# Reshaping a nanobody's interface with a HicA family toxin

Target, a type II toxin-antitoxin system HicA family toxin from the DPANN group, or one domain of it: MSGKKTRDGLDLNRILCVAQEMGVEIRTGGKHPYNLNYKGMRPCPIATSTHAKKMVVPWMAEATGLERTNLYQAIRRGYLN

Starting nanobody: QVQLQESGGGLVQAGGSLRLSCTASGRKVFLISMGWFRQAPGKEREFVATVYYNRRDTDYADSVKGRFTISRDNAKNTVYLQMNSLKPEDTAVYYCAASRRLGEGSASQYDYWGQGTQVTVSS

Folding the sequences together gives this model.
């Protein structure tokens, strides 16, 4: 549903929009509605049980090398550039 | 708009080295992928190397692996290609390319392109 949020209040759709914009693979199916995938990294689940600031932002920073503050602001607004 | 400007091309003898540079300017965007392609006379443009914003993830064409090294300086929006042990078959126009996405070796995944710099390797 639109408006679904992570455990720490971040919009799931906005997180996925940022992931798509930066070219991170988004997989569906399995235990969680979405997982972010990149090369040899452990998949990052995107669900209402996810802590976005603690789990998604550091994961995106590791994958891309972008600063965590830039990534956090990007997922809050729904776009990186 | 984002403009890419290559430099460092030229004429070099086989076995020699060259260092190419490419600087992005214009609109401020994150260039998650930066890399190089090349096109020799009578051939199609081919992938050479790419480096991601994290600077540790790289990819190389098999033909240059072990001889070429790609790196980047994110503060300067600049990508470098160190070309060692050059061969006559490395002769080509080298194009800088950049993307706002994590990209692979496909030219279609790159948003921005430079005008190219000539590298000529003589025997």

The site on the target joins two helical stretches, E21–M22 and E62–T64, with loop residues including G23, Y38, K39, G65, L66, L80 and N81. All three of the nanobody's binding loops (CDRs) reach it. Residues are numbered sequentially along each chain, not by an antibody scheme. Every structure and change in binding described here is computed, not measured.

## Mutant 1: F30I and S99A

Binder F30, in CDR1, rests against target L66, N70 and L80, while S99 in CDR3 has no lasting contact. What would you expect F30I and S99A to do to binding?

Prediction: Probably strengthen it, and this becomes the parent sequence. I30 retains the backbone hydrogen bond to target N81 and lies against L66 and N81. Binder V29 leaves N81, and binder D59 gains a salt bridge to target K39. Neither replacement can be credited alone.

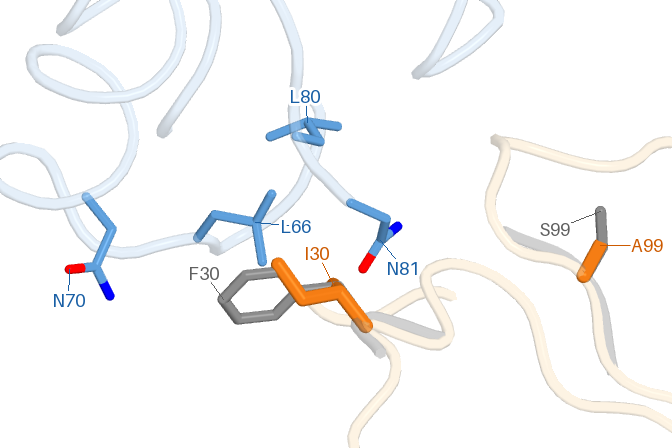
F30I and S99A with target L66, N70, L80 and N81, showing old side chains in gray, new ones in orange and target residues in blue. These views use one predicted model apiece and draw its polar contacts as dashes; the description keeps to bonds found in a majority of the models.

## Mutant 2: R101A

Binder R101, in CDR3, lies across target M22 and G23. Is R101A expected to be worth synthesizing for tighter binding?

Prediction: No, it probably binds worse. A101 reaches only M22, suggesting that arginine's long side chain covers surface a methyl group cannot.

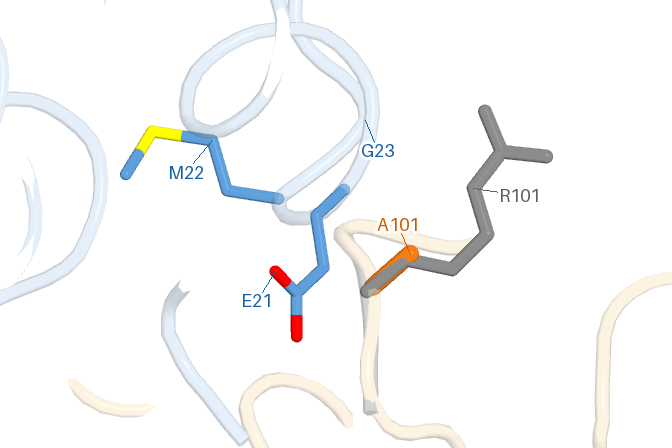
R101A beside target E21, M22 and G23.

## Mutant 3: Y52W and D57W

In CDR2, binder Y52 grazes target Y38 and K39, and binder D57 grazes Y38 and A63. Does the model gain or lose affinity with Y52W and D57W?

Prediction: It loses affinity. Both tryptophans lean on target K39 and binder I32 and E104 gain contacts, but binder N54 and R56 lose hydrogen bonds to the backbone of target A63 and E62. The added bulk may push CDR2 out of place.

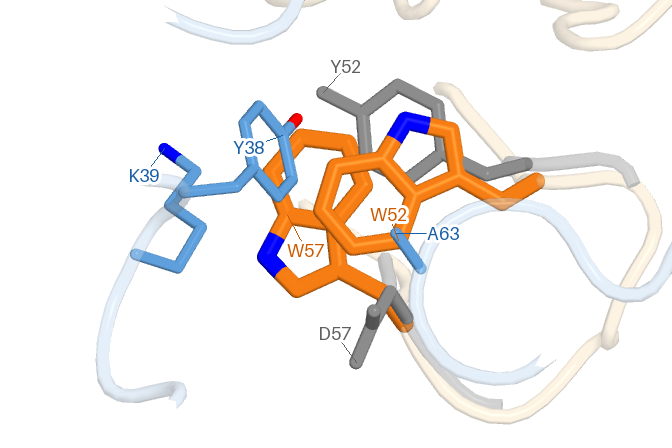
Y52W and D57W near target Y38, K39 and A63.

## Mutant 4: Y53A

Binder Y53, in CDR2, covers target G65 and L66. What would you expect Y53A to do to binding, if anything?

Prediction: Probably nothing, so the parent sequence stays. A53 only brushes target T64, G65 and L66, while binder I32 now reaches T64 and L66, perhaps compensating for the missing ring.

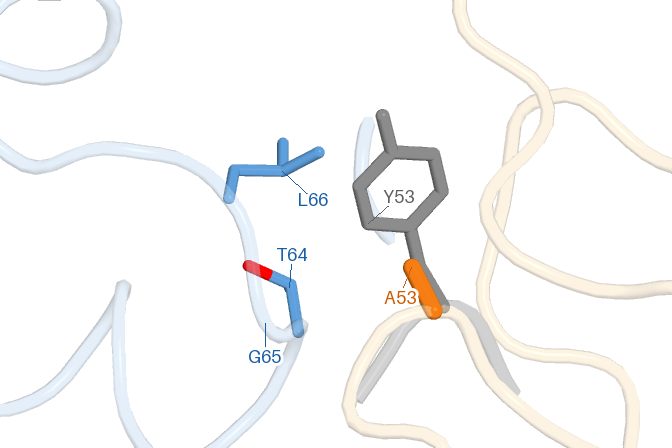
Y53A beside target T64, G65 and L66.

## Mutant 5: L102D

Binder L102, in CDR3, sits against target Y38 and shares a backbone-to-backbone hydrogen bond with M22. Is L102D predicted to be worth making?

Prediction: No, it probably binds far worse, and the model cannot place the binder reliably. A likely cause is the cost of stripping water from a carboxylate at a largely nonpolar spot.

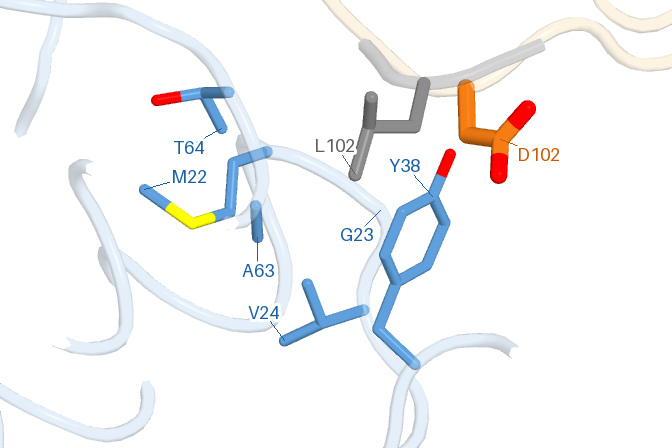
L102D overlaid on the parent's pose, with target M22, V24, Y38 and T64.

## Mutant 6: I30L

Binder I30 touches target L66 and N81. Is I30L expected to gain or lose affinity?

Prediction: It loses a great deal. L30 keeps L66 and the backbone hydrogen bond but no longer nestles against N81. In CDR2, binder Y53 leaves target G65, and binder N54 loses its bond to A63 and its packing against T64. Moving the side chain's branch point may shift how the neighbouring loop sits.

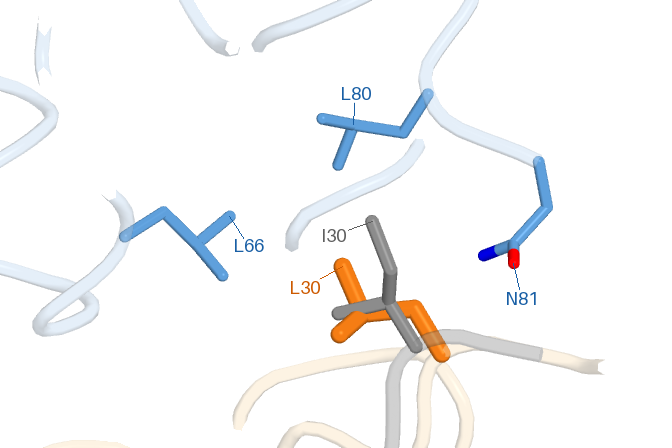
I30L near target L66, L80 and N81.

## Mutant 7: Y53E

Binder Y53 lays an uncharged ring over target G65 and L66. How would you expect Y53E to affect binding?

Prediction: Probably weaken it greatly, with no dependable bound structure. Since alanine is tolerated, the likely problem is the negative charge beside nonpolar L66, more than the loss of the ring.

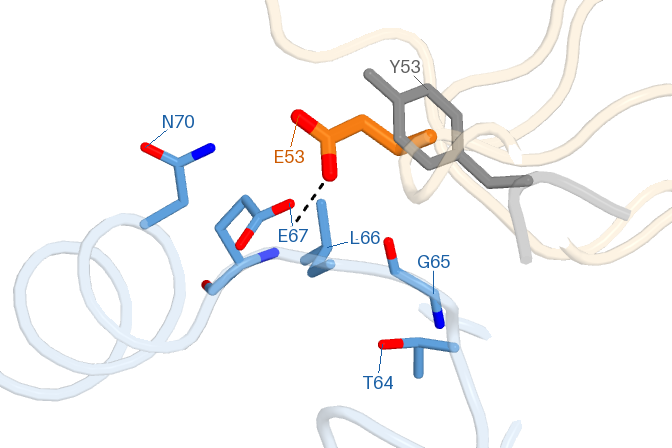
Y53E with target T64, G65, L66, E67 and N70.

## Mutant 8: I30Y

Binder I30 presents a compact side chain to target L66 and N81. Would you expect I30Y to be worth synthesizing?

Prediction: Probably not; binding looks unchanged, and I30 stays. Y30 adds contact with target N70 and L80 and a hydrogen bond to N70, while binder V29 returns to N81. The extra contacts bring no evident benefit, possibly because the new hydrogen bond merely replaces one with water.

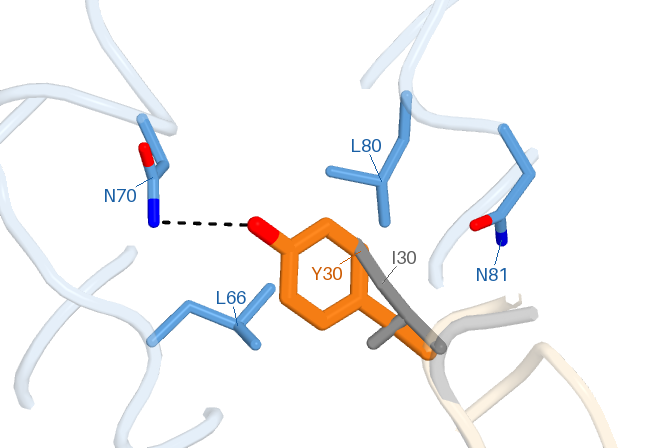
I30Y beside target L66, N70, L80 and N81.

## Mutant 9: Y53F and L102F

Binder Y53 meets target G65 and L66, and binder L102 meets Y38 and the backbone of M22. Do Y53F and L102F together raise or lower computed affinity?

Prediction: They lower it sharply. No trustworthy arrangement of the complex emerges, so contacts cannot show whether the missing hydroxyl, the larger side chain at 102 or their combination is responsible.

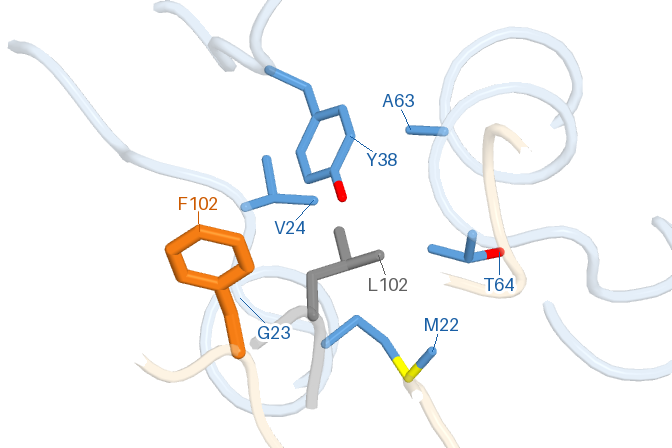
L102F with target M22, V24, Y38, A63 and T64.

## Mutant 10: R101S

Binder R101 spans target M22 and G23, where a helix gives way to a loop. What would you expect R101S to do to binding?

Prediction: Probably weaken it greatly. S101 keeps M22 but loses G23, although binder L102 gains packing against M22. As with alanine, the side chain seems too short, and a hydroxyl may suit the neighbouring methionine even less.

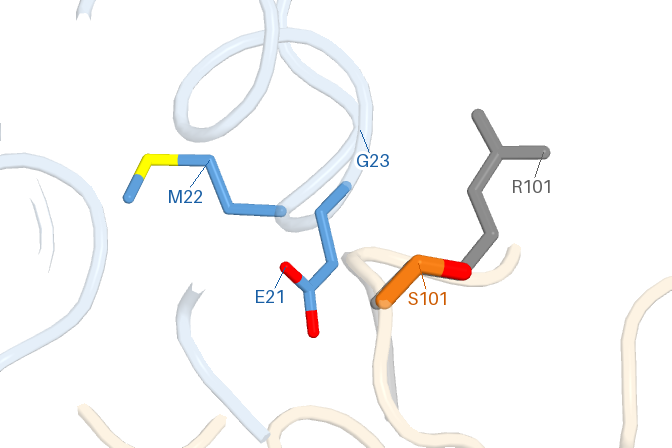
R101S beside target E21, M22 and G23.

## Mutant 11: Y52Q

Binder Y52 makes only glancing contact with target Y38 and K39. Is Y52Q predicted to be worth making for tighter binding?

Prediction: Yes, likely worth it, and it becomes the parent sequence. Q52 just skims Y38, and the salt bridge from binder D59 to target K39 disappears. These contacts do not explain the gain.

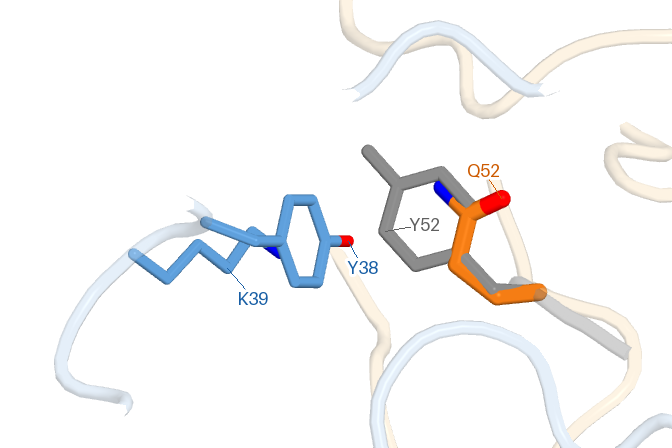
Y52Q near target Y38 and K39.

## Mutant 12: I32L

Binder I32, in CDR1, touches only target M22. Is I32L expected to gain or lose affinity?

Prediction: It gains affinity and becomes the parent sequence. L32 reaches target M22, T64 and L66. Binder Y53 adds T64, and binder D57 hydrogen-bonds to Y38 and meets K39, though binder I30 and N54 give up some packing. Leucine branches farther from the backbone, which may let it bridge these nonpolar surfaces.

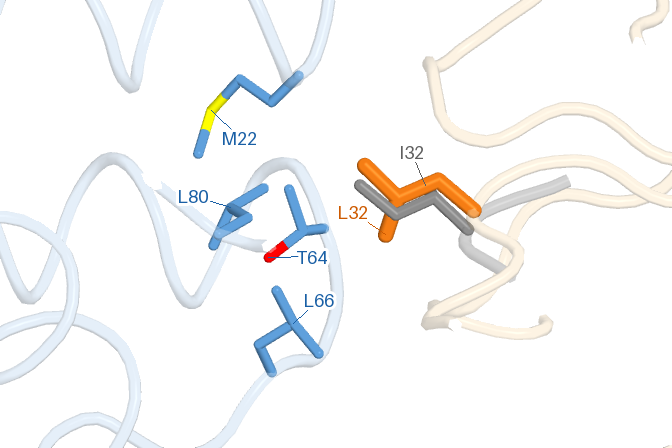
I32L with target M22, T64, L66 and L80.

## Mutant 13: Q52M and L102K

Binder Q52 skims target Y38, while binder L102 now rests on Y38 and T64 and bonds to the M22 backbone. What would you expect from Q52M with L102K?

Prediction: Probably much weaker binding. M52 still only skims Y38, but K102 trades all of leucine's contacts for target G23, and binder L32 loses T64 and L66. The charge at 102 is a plausible cause, as with aspartate, though the pairing prevents firm attribution.

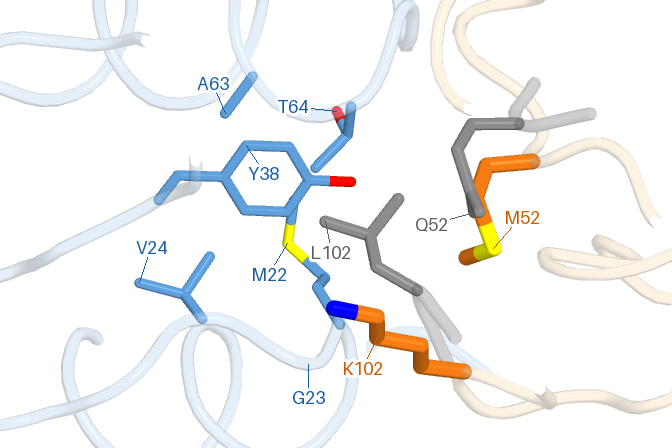
Q52M and L102K with target M22, G23, Y38 and T64.

## Mutant 14: L102F

Binder L102 sits against target Y38 and T64. Would you expect L102F alone to be worth synthesizing?

Prediction: Probably not; binding looks unchanged, and L102 stays. F102 preserves the backbone bond and touches target M22, V24, Y38, A63 and T64. Binder L32 loses L66 and binder R101 loses G23, perhaps cancelling the benefit. The parent sequence has changed since mutant 9, so that loss still cannot be pinned on Y53F.

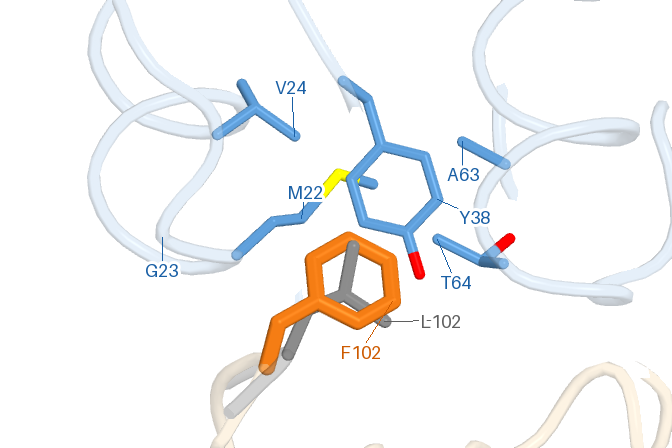
L102F among target M22, G23, V24, Y38, A63 and T64.

## Mutant 15: I30L and L102A

Binder I30 leans on target L66, and binder L102 on Y38 and T64. Do I30L and L102A together raise or lower modelled affinity?

Prediction: They lower it greatly. L30 adds target L80, while A102 leaves Y38 and T64 and moves its backbone bond from M22 to E21. Binder L32 swaps its partners for L80. The interface appears to slip, and either replacement could contribute, since I30L alone fares badly in mutant 6.

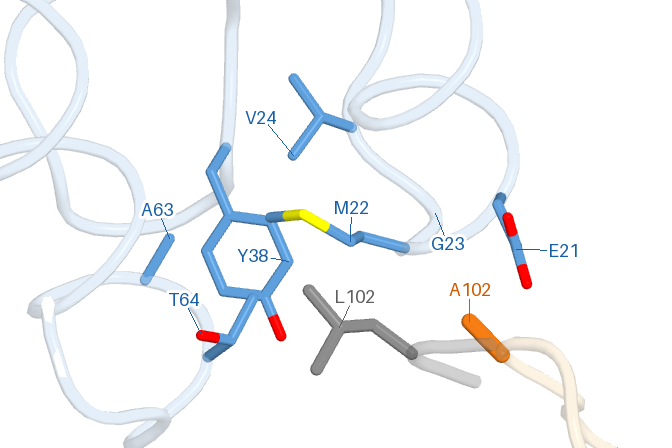
L102A with target E21, M22, Y38 and T64.

## Mutant 16: L32F

Binder L32 fits among target M22, T64 and L66. What would you expect L32F to do to binding?

Prediction: Probably weaken it greatly, leaving the binder's placement uncertain. The rigid ring may be too large for a space that accepts isoleucine and leucine.

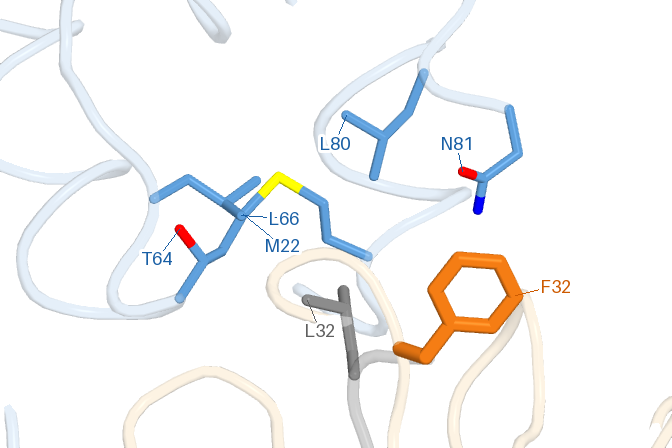
L32F with target M22, T64, L66, L80 and N81.

## What does this target want from a binder?

The best design is mutant 12, which carries F30I, I32L, Y52Q and S99A and is predicted to bind far better than the starting nanobody.

Final sequence: QVQLQESGGGLVQAGGSLRLSCTASGRKVILLSMGWFRQAPGKEREFVATVQYNRRDTDYADSVKGRFTISRDNAKNTVYLQMNSLKPEDTAVYYCAAARRLGEGSASQYDYWGQGTQVTVSS

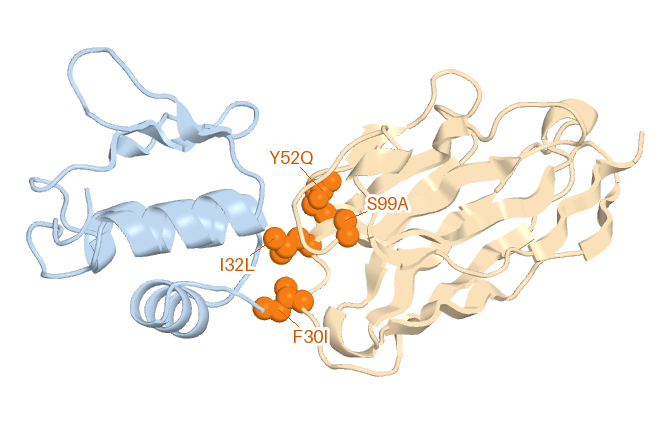
The whole final complex, with the target pale blue, the binder pale orange and side chains that differ from the start as orange spheres.

The predictions favor closely fitted nonpolar side chains over target M22, Y38, T64 and L66. Leucine does best at binder position 32. Position 102 takes leucine or, in the final background, phenylalanine, each keeping the backbone bond to target M22. Position 30 bonds through its backbone to target N81 and accepts isoleucine or tyrosine but not leucine, so hydrophobicity alone is a poor guide.

Around this core, the predictions favor a long arginine at binder 101 and glutamine over tyrosine at 52. Binder N54 and R56 hold the backbone of target E62–T64, R56 adds a salt bridge to E62, and binder D57 hydrogen-bonds to target Y38, though none of these is tested alone. The ring at binder 53 appears dispensable in the background tested.

The models argue against charge at binder 102, negative charge at 53, short side chains at 101, phenylalanine at 32 and paired tryptophans at 52 and 57. Additional contacts do not by themselves mean tighter predicted binding.